Student: The target is UPF0213 protein VNG_2274C: MHHVYVIECSDGTYYTGYTTDVQRRVAEHNAGDGAKYTRGRTPVTLRHTESFDSKSEAMRREYRIKQLSRAQKEALF

The starting nanobody, numbered sequentially along the chain, is: QVQLVETGGGLVQAGGSLRLSCAASGNTYGGNKRGWYRQAPGKQRELVAAINSVGETKYADSVQGRFTISRDNAKNAVYLQMNSLTPEDTAVYFCNAVILTYSPDPSVEDYWGQGTQVTVSS

This is the structural model for those sequences.
């Protein structure tokens, strides 16, 4: 199962990513082992998640979510 | 295309309980925000309860402690347990889903069911 997620960083910015395990990935971000962007912006809070049967669907969806404005992302929350 | 269907409305005496159900058909991606709104005659539609993709809930002040929203992602369904009902809860109840669409451009859209009547008699 493939997931797209959105986390809120400690500075109030959002980060969108892909994973096969959302809980593990959030823990990695909070441990400083996540993405370069989220280092120094922890703790992060999970705000949104979506699940897909294929990686390609999840990656296309991740791209679409990244294109949303801040207000549009907040509407998903 | 997403379609939402409400069930469980009806007539109940004050102090009673009802459980509304909302089934969604179509691809909801397993986690879109879902909600219940209501509209009484002559009033604007108001939020009753919402639950997001991560399980966080919100309630209108007038229903806090009496109503509970829950979701079952495997059944693509949401529920509203309504306890301690009063005549002021009488309204048409609509379920809602907030869905990202991207044809032609990415947009976040509200989808609505047709509504189910809840009538609370004294």
């Amino acid at each position: 199962m493939h997931h797209v997620y959105v986390i809120e960083c400690s500075d109030g910015t959002y980060y969108t990513g892909y994973t096969t395990d959302v809980q593990r990935r959030v823990a990695e971000h909070n441990a400083g082992d996540g993405a370069k962007y989220t280092r120094g912006r922890t703790p992060v809070t999970l705000r949104h998640t979506e699940s897909f049967d294929s990686k390609s669907e999840a990656m296309r969806r991740e791209y679409r979510i990244k294109q949303l404005s801040r207000a549009q992302k907040e509407a998903l929350f | 295309q997403v379609q939402l269907v409400e069930t469980g409305g009806g007539l109940v005496q004050a102090g009673g309980s009802l459980r509304l159900s909302c089934a969604a058909s179509g691809n909801t991606y397993g986690g879109n925000k879902r909600g219940w709104y209501r509209q009484a005659p002559g009033k604007q539609r108001e939020l009753v309860a919402a639950i997001n993709s991560v399980g966080e809930t919100k309630y209108a002040d007038s229903v806090q402690g009496r109503f509970t929203i829950s979701r079952d992602n495997a059944k693509n369904a949401v529920y509203l347990q309504m306890n301690s009902l009063t005549p002021e809860d009488t309204a048409v109840y609509f379920c809602n889903a907030v869905i990202l669409t991207y044809s032609p451009d990415p947009s976040v859209e509200d989808y609505w069911g047709q509504g189910t009547q809840v009538t609370v008699s004294s």

Tutor: Every structure and binding outcome we discuss is computed rather than measured.

Student: What does S53D in the binder's CDR2 do?

Tutor: Predicted binding is much weaker. S53 hydrogen-bonds to the target's H48 and the backbone of its T49, whereas with aspartate the binder finds no reliable placement. A small, neutral hydroxyl probably suits this strand better than a charged group that cannot donate a hydrogen bond.

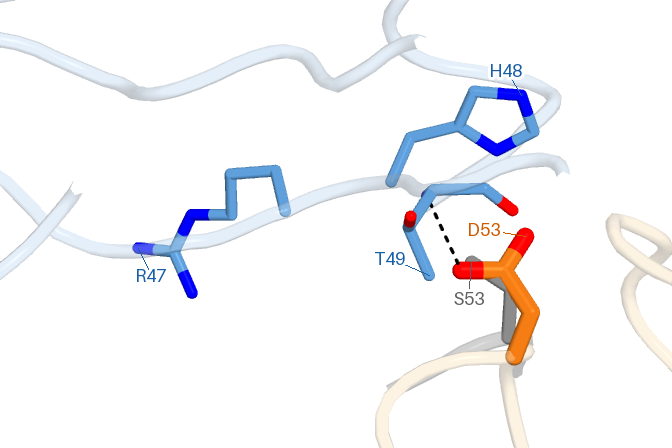
S53D beside the target's R47, H48 and T49, with the old side chain gray, the new one orange and target residues blue. Each close-up shows one of several predicted models, with close polar atoms joined by dashes; only those that persist from model to model count as bonds in the text.

Student: What about S107Y+V108N in CDR3?

Tutor: Computed binding goes down sharply. V108 rests against the target's L68, Q72, A75 and L76, but asparagine only grazes the last two, and Y107 finds no lasting contact. A polar amide may be a poor match for this largely nonpolar patch, though either replacement could be responsible.

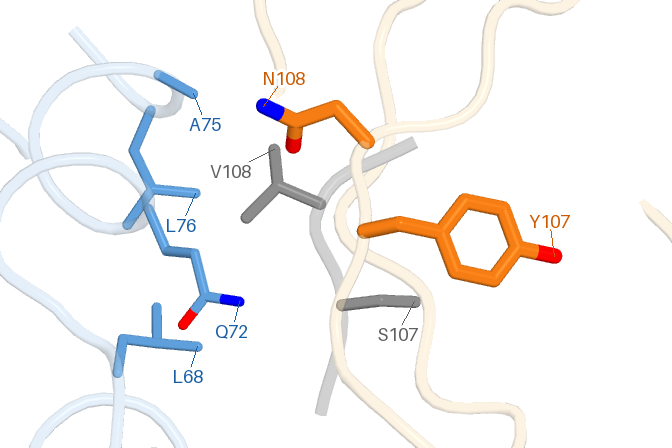
S107Y+V108N with the target's L68, Q72, A75 and L76.

Student: And Y29M+S107A, in CDR1 and CDR3?

Tutor: Predicted binding is about the same, so the starting sequence remains the working design. Y29 lies against the target's E50, F52 and R61 and makes a backbone hydrogen bond with S51. Methionine keeps none of this, while A107 brushes the target's Q72 as serine did. Those tyrosine contacts appear dispensable here.

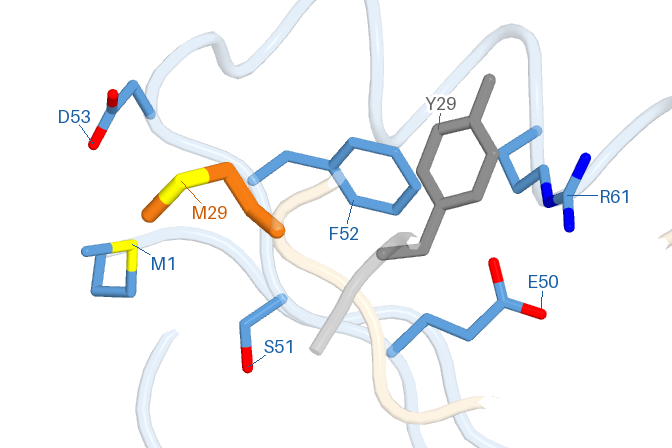
Y29M near the target's M1, E50, S51, F52, D53 and R61.

Student: How does Y29D+L100E fare?

Tutor: It is predicted to bind far worse, with no trustworthy arrangement of the complex. L100, in CDR3, normally sits against the target's R61, I65 and L68, with its backbone hydrogen-bonded to R61. Burying a charge there could be costly, but D29, at a site beside the target's acidic E50, may also contribute.

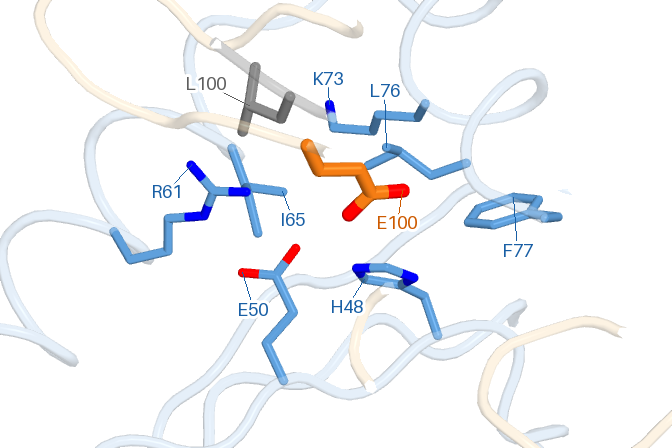
L100E laid onto the earlier design's pose, with the target's H48, E50, R61, I65, K73, L76 and F77.

Student: What happens with G30S in CDR1?

Tutor: Computed binding hardly moves. Glycine has no stable contact, while serine hydrogen-bonds to the backbone of the target's S51. Binder Y29 also gains a hydrogen bond to the target's R61, but binder L100 loses touch with I65. Extra hydrogen bonds need not bring a net gain, and G30 stays.

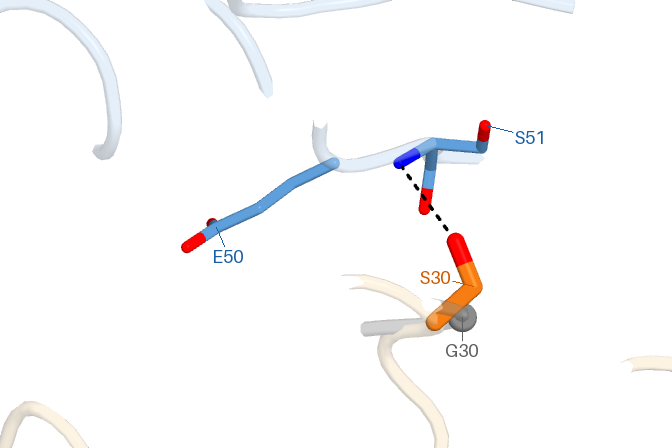
G30S next to the target's E50 and S51.

Student: What does L100N+Y102V do in CDR3?

Tutor: It is predicted to diminish binding greatly, and the binder's placement becomes uncertain. The pair removes the leucine beside the target's I65 and L68 and the tyrosine against its R64. As with glutamate, a polar group at 100 is a plausible culprit, though it is again not changed alone.

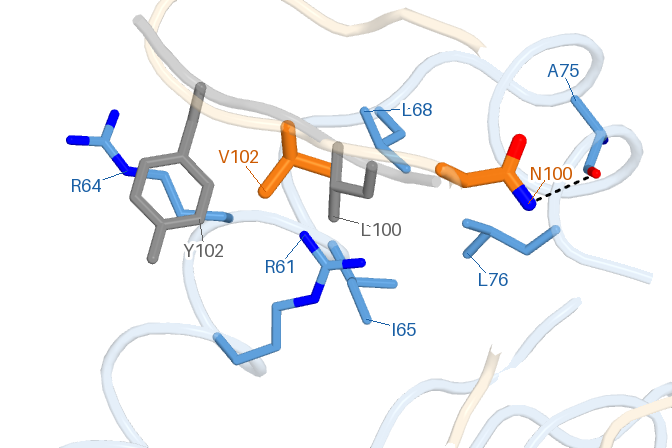
L100N+Y102V with the target's R61, R64, I65, L68, A75 and L76.

Student: And S103G, further along that loop?

Tutor: Predicted binding is stronger, and this becomes the working design. Neither residue holds a contact with the target, but others rearrange. Binder L100 reaches the target's L76, binder N52 settles against F77, and the backbone of binder T101 hydrogen-bonds to R61. Meanwhile binder Y29 leaves the target's E50 and R61, and binder Y102 rests on R61 instead of R64. Glycine's backbone freedom may let the loop seat better.

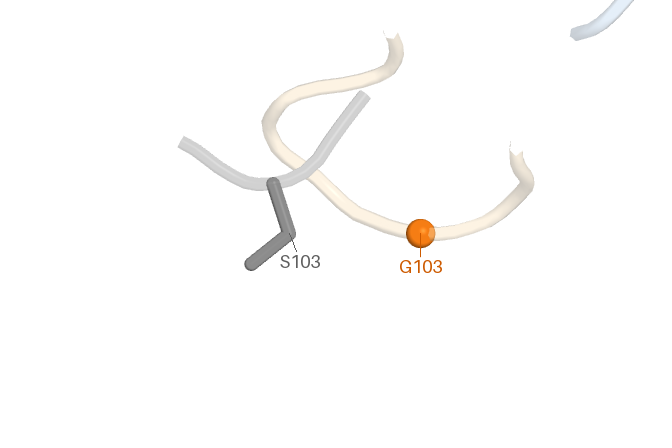
S103G, with the old binder laid onto the new pose and no target residue close enough to draw.

Student: How does V98I in CDR3 compare with that?

Tutor: There is no real change in predicted binding, so valine stays. It sits against the target's A75, whereas isoleucine only skims A75 and L76. The extra carbon seems to find nothing useful to fill.

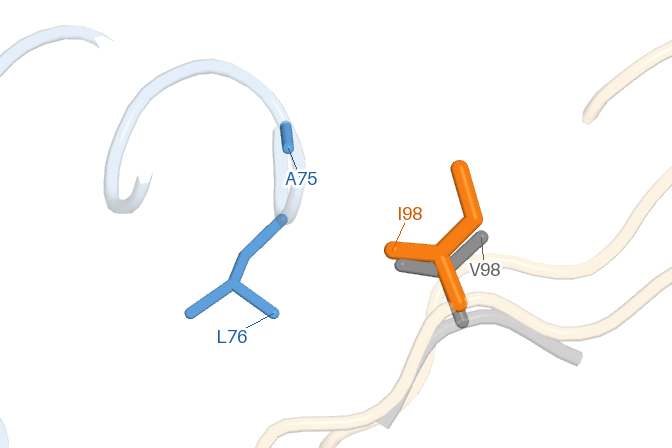
V98I beside the target's A75 and L76.

Student: What about I99K+Y102H?

Tutor: Computed binding goes down. K99 grazes the target's L76 just as isoleucine did, but H102 only brushes R61 and R64, where tyrosine leans on R61. Binder L100 also loses the target's L76, and binder P106 loses R64. Looser packing may outweigh the new backbone hydrogen bonds from binder G31 and G103.

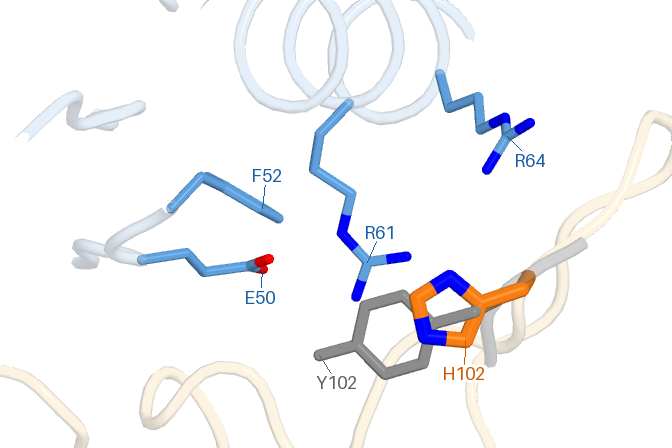
Y102H near the target's E50, F52, R61 and R64.

Student: What does N52F in CDR2 give?

Tutor: Much weaker predicted binding. N52 both touches the target's terminal F77 and hydrogen-bonds to its backbone. Phenylalanine keeps the touch but cannot form that bond, and binder L100 slips off the target's L76. The site seems to need a polar partner more than another ring.

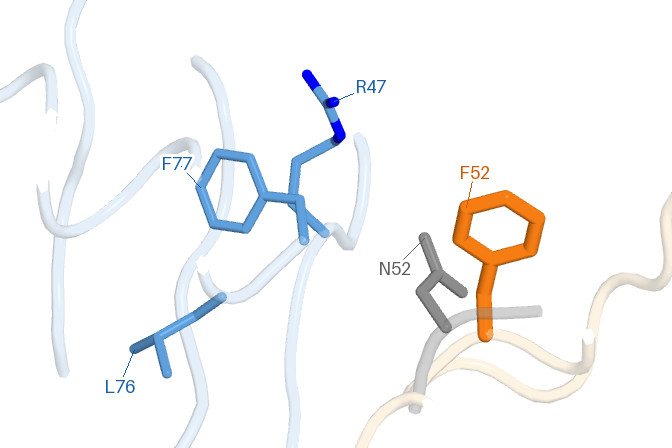
N52F with the target's R47, L76 and F77.

Student: And Y102P?

Tutor: Predicted binding is essentially unchanged, and the working design keeps tyrosine. Proline makes only glancing contact with the target's R61, so the ring's packing there looks optional. That suggests lost ring contact alone does not explain the earlier designs carrying valine or histidine here.

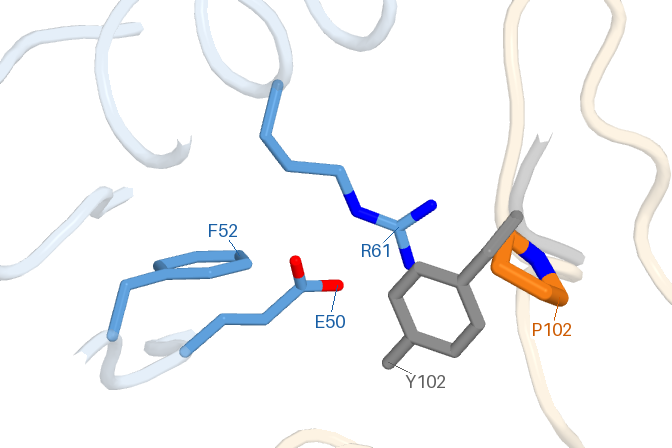
Y102P near the target's E50, F52 and R61.

Student: How does G31K+L100F turn out?

Tutor: This design is predicted to bind far worse. F100 keeps the target's R61, I65 and L68 but trades L76 for R64. In CDR1, K31 only skims the target's T49, and binder Y29 loses its hold on S51 and F52. Lysine may disturb that loop, or phenylalanine may fit poorly; the pair cannot tell us which.

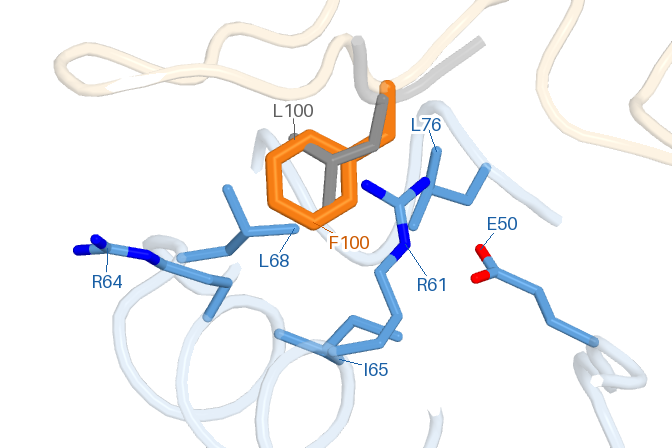
L100F among the target's E50, R61, R64, I65, L68 and L76.

Student: What about L100W+Y102F?

Tutor: Computed binding drops steeply. Tryptophan touches only what leucine already did, the target's R61, I65, L68 and L76, and F102 still lies on R61. Binder positions 100 and 101 both lose their backbone hydrogen bonds to R61, though G31 and G103 gain bonds elsewhere. The larger ring may be displacing the loop without gaining depth.

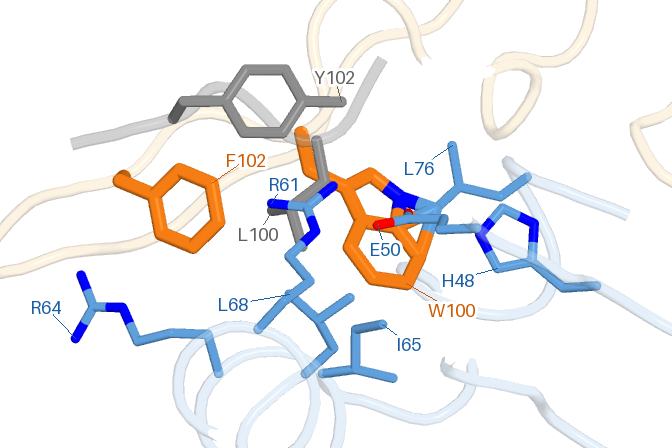
L100W+Y102F with the target's H48, E50, R61, R64, I65, L68 and L76.

Student: And L100W+T101G?

Tutor: That pair is predicted to boost binding, and it joins S103G in the working design. W100 now reaches the target's V6, H48, Q72, K73 and F77 as well as I65, L68 and L76, and hydrogen-bonds to the backbone of Q72. Positions 100 and 101 both keep their backbone bonds to the target's R61. Glycine plausibly lets the ring turn into a deeper pocket. Neither replacement appears alone, however, and the previous design also differs at 102, so the credit belongs to the pair.

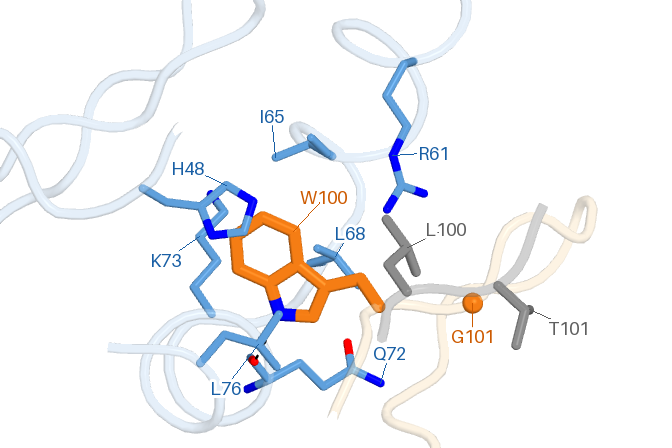
L100W+T101G with the target's H48, R61, I65, L68, Q72, K73 and L76.

Student: What does W100F+P106R do from there?

Tutor: Predicted binding is far weaker. Phenylalanine loses the target's V6, H48, Q72, K73 and F77, and lacks the ring NH for hydrogen bonding. R106 keeps proline's contact with the target's Q67 and adds a backbone bond to Q72, but gives up L68. A less filled pocket is a likely cause, although losing proline's rigidity could matter too.

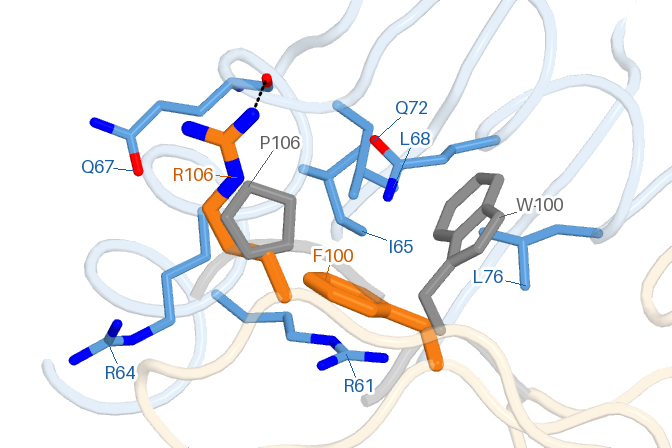
W100F+P106R with the target's R61, R64, I65, Q67, L68, Q72 and L76.

Student: How about Y29R+S107N?

Tutor: Computed binding goes down a long way. Arginine only grazes the target's S51 and F52, losing tyrosine's packing and backbone bond, and N107 drops serine's faint contacts with L68 and Q72. Since methionine at 29 is tolerated in an earlier design despite losing its contacts, these losses do not readily explain the result.

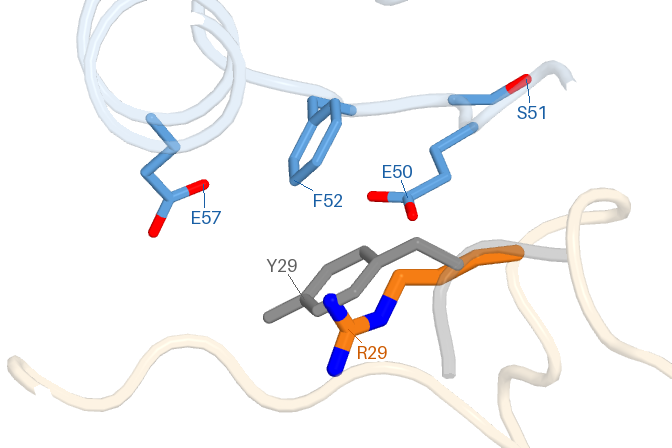
Y29R near the target's E50, S51, F52 and E57.

Student: And D105K+D110E in CDR3?

Tutor: The design is predicted to bind better, and both replacements are kept. Neither position has a lasting target contact before or after. Binder K33 regains the target's F77 while binder Y29 stops packing against S51, which hardly accounts for the gain. Altered charge or loop shape might be involved.

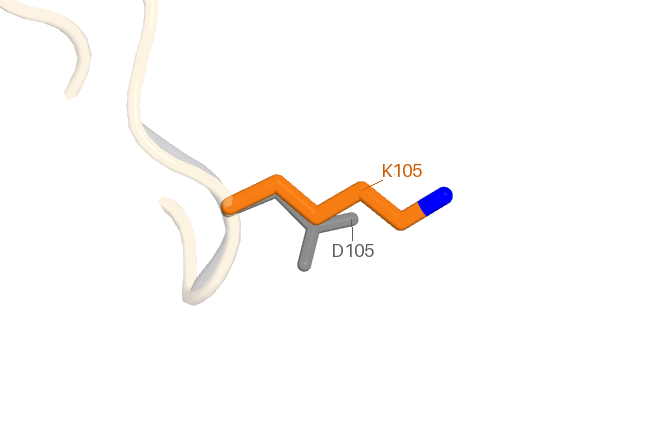
D105K, with no target residue close enough to draw.

Student: Which design is best overall?

Tutor: The one carrying L100W+T101G+S103G+D105K+D110E, with a confidently modelled interface and much stronger predicted binding than the start: QVQLVETGGGLVQAGGSLRLSCAASGNTYGGNKRGWYRQAPGKQRELVAAINSVGETKYADSVQGRFTISRDNAKNAVYLQMNSLTPEDTAVYFCNAVIWGYGPKPSVEEYWGQGTQVTVSS

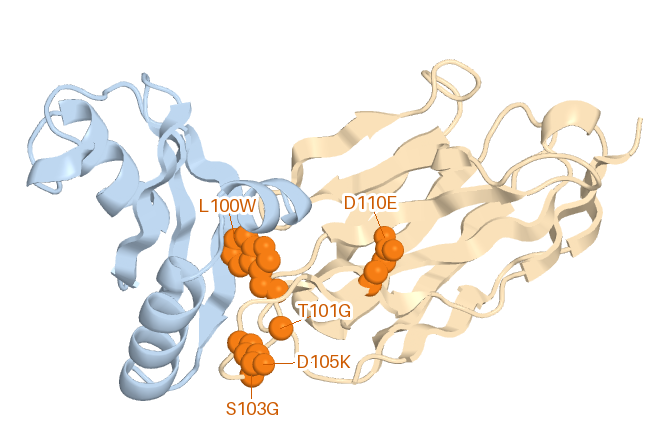
The whole final complex, with the target pale blue, the binder pale orange and side chains that differ from the start as orange spheres.

Student: So what does this target want from a binder?

Tutor: The predictions favor tryptophan at binder position 100, filling the pocket lined by the target's V6, H48, I65, L68, L76 and F77. They favor it together with glycines at 101 and 103, and with the loop's backbone bonded to the target's R61. Nearby, the binder's nonpolar V98, P106 and V108 cover the target's surface from Q67 to L76.

In CDR2, they favor small, neutral hydrogen-bonding side chains: N52 for the backbone of the target's F77, and S53 for its H48 and T49. Binder V54 lies against the target's L46 to H48 and binder E56 forms a salt bridge with R47, though neither is varied. Binder positions 29 and 102 tolerate some replacements.

The predictions argue against aspartate at 53 and phenylalanine at 52. With less certainty, because the evidence comes from pairs, they also disfavor polar residues at 100 or 108, charges at 29, and a large ring at 100 that does not reach into the pocket.